# Substitutions in a minibinder against a Bacillales CBS domain-containing protein

The site on this CBS domain-containing protein from Bacillales mixes exposed hydrophobic side chains with acidic, basic and polar ones. A binder has to cover the nonpolar surface without stranding the charges around it. The 78-residue minibinder examined here has not been made or assayed, and all structures and outcomes are computed.

Target sequence: MKIKDIMSRDIVTCTPTDLISEIAQSMRALDIGCMPVVEGSSVIGMITDRDIVTRSVAKNGKRLVKDVMSDEVISVGPESTSQEAAEIMAQHRIRRLPVIKNEQLVGFVALADLSVPSETAHEASQALHEISEPRHL

Starting binder: SRELREQAVALIKKMIRQSGPPSAAQLREYDRLEAELAAVDEPEARQRLREVRAAFRLMRQLEARRAAEREAERRRHN

Predicted complex (target, then binder):
């Protein structure tokens, strides 16, 4: 099964100059925990609700997305398989991946999206196990 | 005000999921819900209004990106 067939195309994103307080409010309203950070069509980082909690502790909520985001973008292509995506998630201990084609964001896939077929369920189960190990981040 | 927030968020999610741009009717409905929520004199309503406005702003950013993609596709056909 290819990622292009299961990915979400309706990706809510933010920019590096957005206020973290506003992003946190959007995450709460839309019930999302992770957003790609974009400049134009290019993905330049990722931000999670955990990043906000752990990295923006101090200030009065006026910090910017670029101050908190991870600028290492781990991604897959739309022609990648569910198995390849699950392996990447396990390797990097993450549950969500942007889908990038020609340096442009074209989709978004979460670990839960990989659990539909029997073989995909095995890879997703393995990825969940590795995600549960103690984290260094 | 909880019902107003839930209606506004549901509308925003629909605009996010749909394949075309928000309709004028959808945008007018959002404006009405936002105005009604803004008129509620309760501390919780102010927080809910902030959430709704933040989510709407992200939806507008997504719509702007989609519009740019549609414009680029039209140029390839010309």

Residues belong to the binder unless marked as the target's. Initially, V9, K13 and I16 of helix 1 rest on target A29 and L30. Helix 3 supplies further packing, along with salt bridges from E51 to target R28, R57 to target E22 and R66 to target D10. Each mutant is made from, and compared with, the best design so far, called the working design.

Mutant 1. With K13Q and I16Y in helix 1, the binder is predicted to bind worse. Both original residues pack against target L30. The mutant adopts a different pose, in which Q13 hydrogen-bonds to the backbone of target V53 and T54, and Y16 to target R50. These bonds apparently do not compensate for the original arrangement.

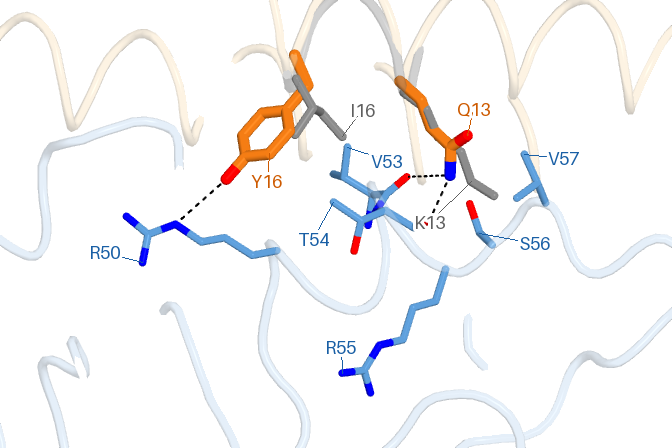
K13Q and I16Y near target R50, V53, T54 and V57, with the old binder laid onto the new pose (old side chains gray, new orange, target residues blue). Only one of the repeated predictions is pictured each time, with dashes for its possible hydrogen bonds; the discussion ignores those that don't recur across predictions.

Mutant 2. R65L, in helix 3, is predicted to bind far worse. R65 hydrogen-bonds to target T13, which a leucine side chain cannot do, and no reliable pose emerges. The position may need a polar or charged tip.

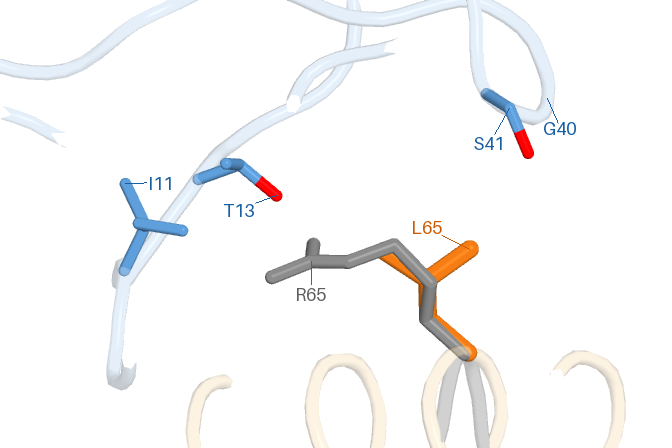
R65L laid onto the earlier pose, near target I11, T13, G40 and S41.

Mutant 3. Combining V9L with R65N also makes predicted binding far worse. The complex cannot be modelled with confidence. Leucine may crowd target A29, where V9 packs, or asparagine may be too short to replace arginine at target T13.

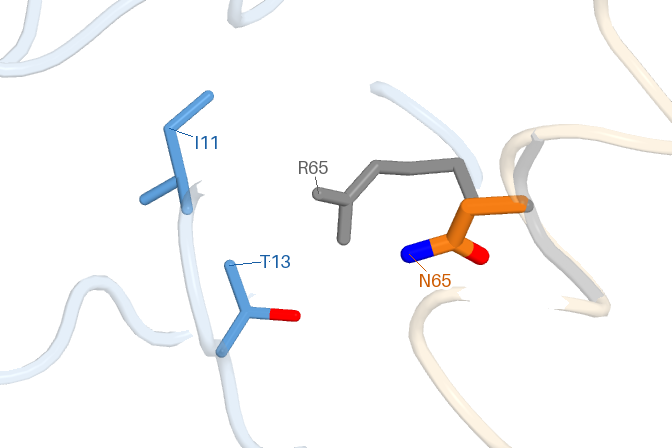
R65N laid onto the earlier pose, beside target I11 and T13.

Mutant 4. R65K leaves predicted binding about the same. Lysine exchanges the hydrogen bond to target T13 for one to the backbone of target G40. L62 gains packing on target V12, while L58 leaves target M35 and R66 loses its salt bridge. A long, positive donor seems to matter more than its exact partner. The starting binder remains the working design.

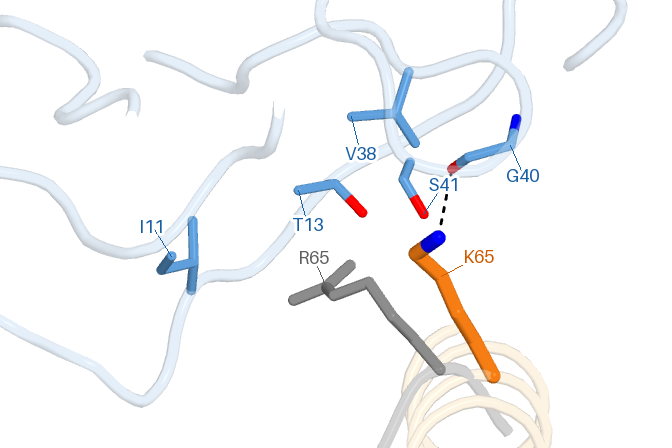
R65K with target I11, T13, V38, G40 and S41.

Mutant 5. The helix 3 substitution E51D is predicted to bind far worse. E51 lies against target Q25 and pairs with target R28, whereas the mutant has no dependable pose. Aspartate keeps the charge but is one methylene shorter, which suggests that reach matters here.

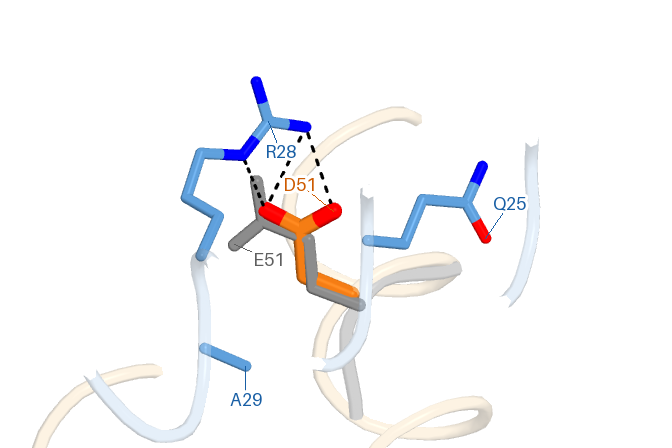
E51D with target Q25, R28 and A29.

Mutant 6. Predicted binding is far worse with R65F. The hydrogen bond donor facing target T13 becomes a nonpolar ring, and the binder cannot be placed reliably. Bulk evidently does not replace a flexible, charged side chain.

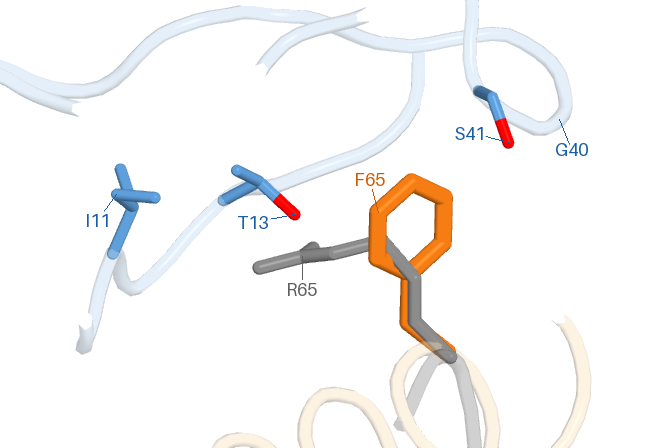
R65F laid onto the earlier pose, near target I11, T13, G40 and S41.

Mutant 7. R50H, in helix 3, is predicted to bind worse. Arginine and histidine both only graze target Q25, so the contacts do not explain the decline.

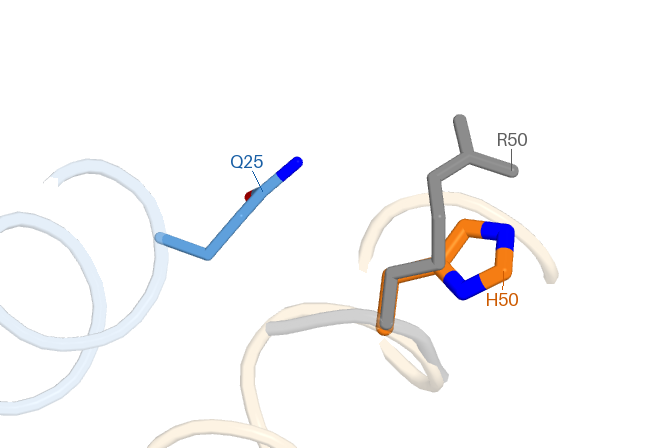
R50H beside target Q25.

Mutant 8. P22A together with Q61R is predicted to bind better. Loop position 22 has no lasting target contact before or after. In helix 3, Q61 only brushes target T13, C14 and D18, whereas the longer, positive R61 forms a salt bridge with target D18. I16 also gains packing on target D10, and R66 loses its bridge to that residue. The new charge pair is a plausible cause, although neither substitution is tried alone. Both enter the working design.

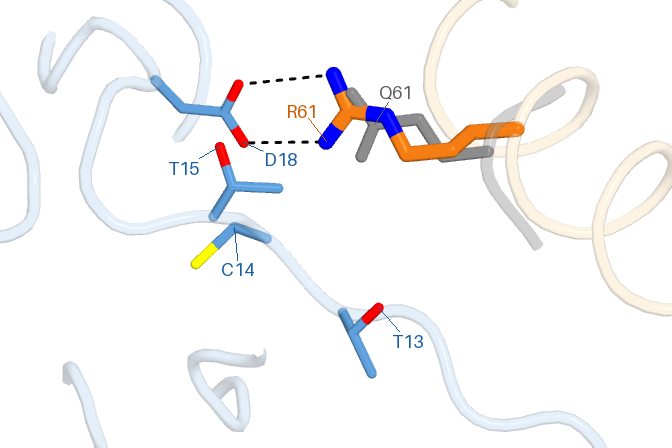
Q61R with target T13, C14, T15 and D18.

Mutant 9. The loop substitution P21R is predicted to bind better. Neither proline nor arginine makes steady contact with the target. Elsewhere, S19 gains a hydrogen bond to target D10 and R66 recovers its salt bridge there, while I16 leaves target D10 and R65 lets go of target T13. The effect seems indirect, perhaps because removing proline lets the loop settle differently. P21R is carried forward.

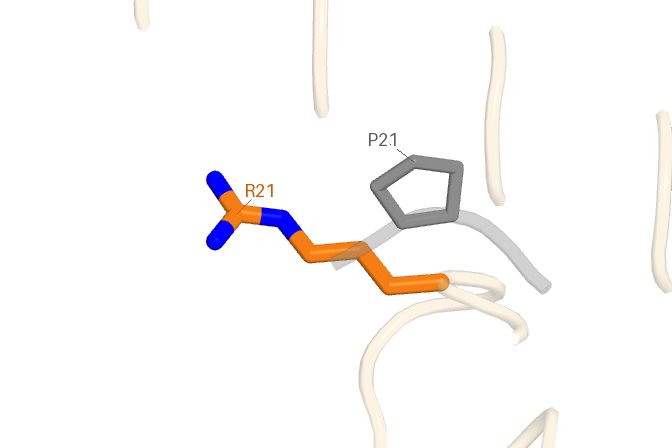
P21R, with no target residue close enough to be drawn.

Mutant 10. R50L with R61Y is predicted to bind far worse. The pair removes the arginine grazing target Q25 and the one bridging to target D18, and yields no trustworthy pose. Losing the bridge may contribute, but position 50 is sensitive by itself (mutant 7).

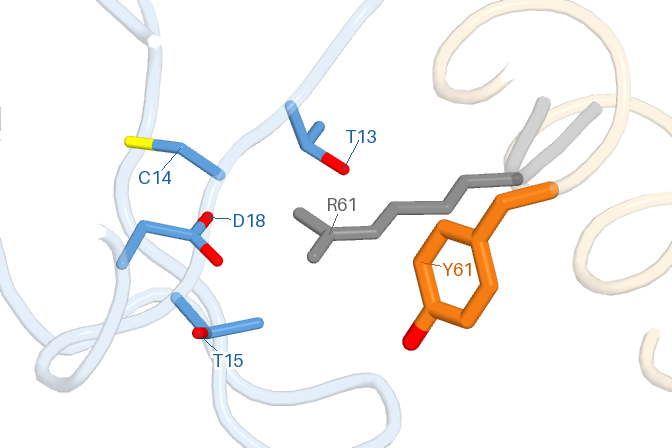
R61Y laid onto the earlier pose, near target T13, C14, T15 and D18.

Mutant 11. Reversing a charge with E51K makes predicted binding far worse. Lysine still lies against target Q25 but loses both the packing and the salt bridge with target R28, which it probably repels. A54 also stops packing on target S26.

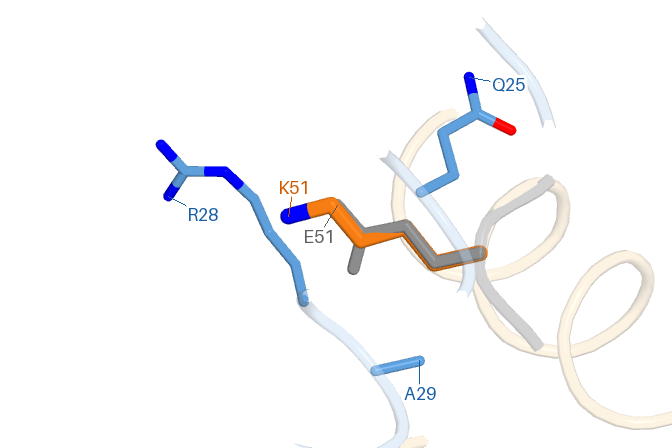
E51K with target Q25, R28 and A29.

Mutant 12. The pair V9A and I16Y is predicted to bind worse. Alanine gives up valine's contact with target A29. Y16 keeps isoleucine's packing on target V12 and L30 and adds target I32. Helix 3 gains contacts through Q47, E51 and A54 but loses others through L58, L62 and R65, including the hydrogen bond R65 now makes to the backbone of target I11. The changes in helix 1 may shift how helix 3 sits.

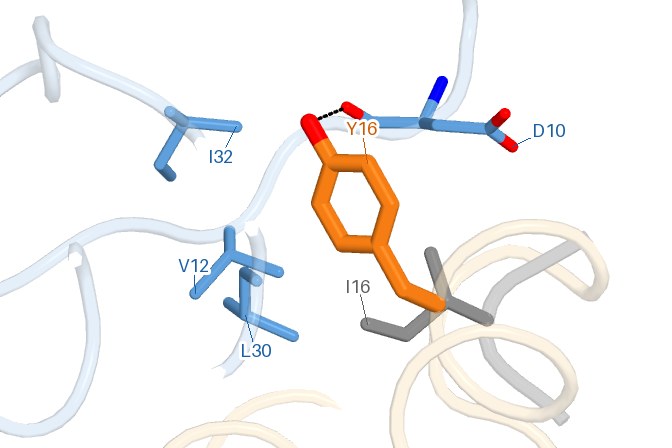
I16Y with target D10, V12, L30 and I32.

Mutant 13. E51Q is predicted to bind worse. Glutamine preserves glutamate's length and its packing on target Q25, but no longer engages target R28, and I16 slips off target V12. The penalty is milder than with lysine, consistent with removing an attraction without adding repulsion. Together with E51D, this suggests that both charge and length are needed.

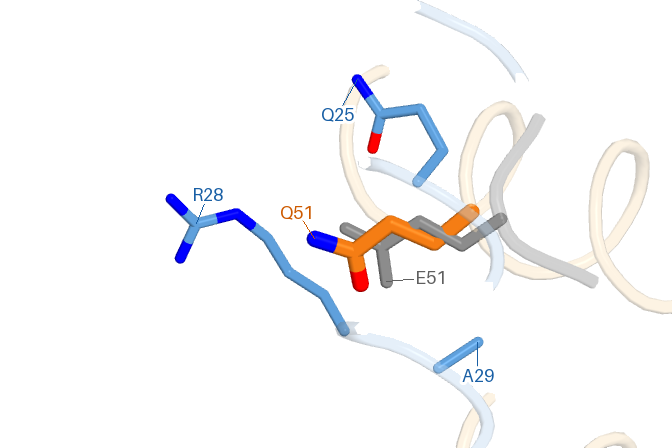
E51Q with target Q25, R28 and A29.

Mutant 14. With L58M and L62F in helix 3, predicted binding is worse. Each replacement keeps its leucine's partners: target V12, S26 and M35 for M58, and target D10 and I11 for F62. R66 gains a hydrogen bond to the backbone of target R9, but S19 loses its bond to target D10 and A54 its packing on target S26. The altered shapes may disturb neighbouring contacts.

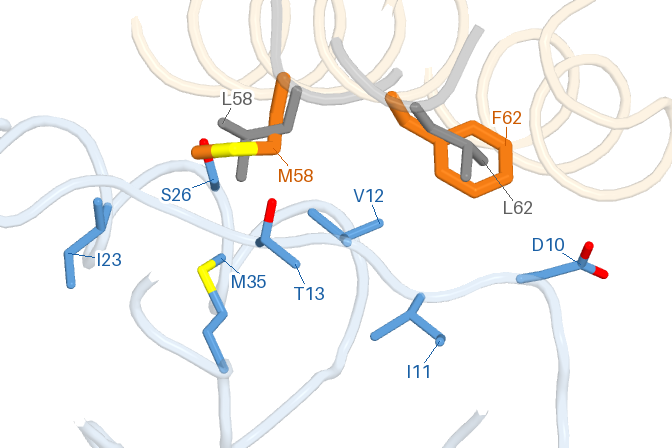
L58M and L62F with target D10, I11, V12, S26 and M35.

Mutant 15. I16F paired with L62A is predicted to bind worse. F16 covers target V12 and L30 as isoleucine does, while A62 no longer reaches target D10 and I11. The hydrogen bonds from S19 to target D10 and R65 to target I11 disappear, as does L58's packing on target V12. Lost support around position 62 is a possible cause, though the phenylalanine may share responsibility.

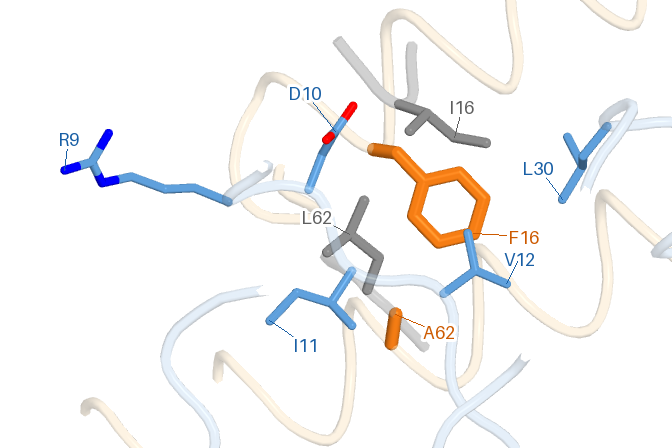
I16F and L62A with target R9, D10, I11, V12 and L30.

Mutant 16. A55F, in helix 3, is predicted to bind far worse. Alanine's methyl group sits directly against target L30, and with phenylalanine no credible pose is found. The ring probably needs more room than this spot offers.

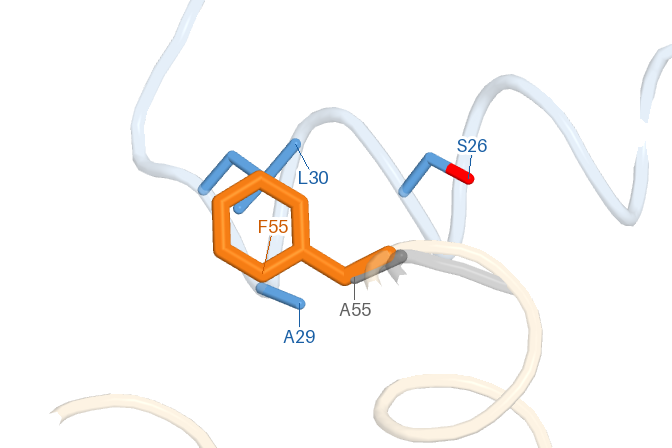
A55F laid onto the earlier pose, near target S26, A29 and L30.

Mutant 17. Predicted binding is far worse for E51W with R61H. Tryptophan cannot form the salt bridge to target R28, and the shorter, mostly neutral histidine is a poor replacement opposite target D18. The pose is uncertain, and the two effects cannot be separated.

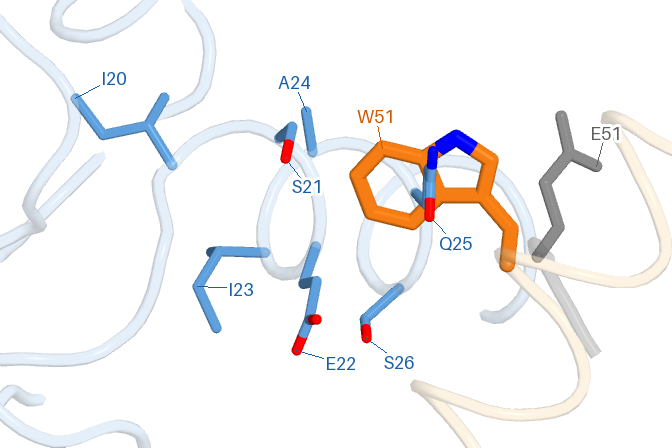
E51W laid onto the earlier pose, near target E22, Q25 and S26.

The best design overall is mutant 9, which carries P21R, P22A and Q61R and is predicted to bind far better than the starting binder, with a confidently modelled interface.

Final binder: SRELREQAVALIKKMIRQSGRASAAQLREYDRLEAELAAVDEPEARQRLREVRAAFRLMRRLEARRAAEREAERRRHN

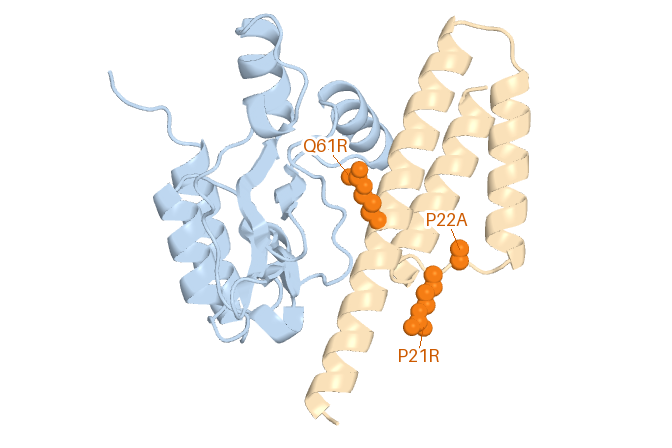
The final complex, with the target pale blue, the binder pale orange and side chains that differ from the start as orange spheres.

The predictions favor close packing bordered by long, complementary charged side chains. V9, K13, I16, A55, L58 and L62 cover a target surface that includes I11, V12, A29, L30 and M35. A small residue suits position 55. The original aliphatic residues are the safer choice at 9, 16, 58 and 62, although their replacements appear only in paired substitutions.

Around this packing, the predictions favor glutamate at 51 for target R28, arginine at 61 for target D18, and a long, positive donor at 65, where lysine matches arginine in the starting binder. R57 and R66 pair with target E22 and D10 but are never varied. R50 and the proline-free R21–A22 stretch are worth keeping despite little or no direct contact. The changes to avoid are shortening, neutralizing or reversing E51, placing a nonpolar residue at 65, and putting a bulky ring at 55.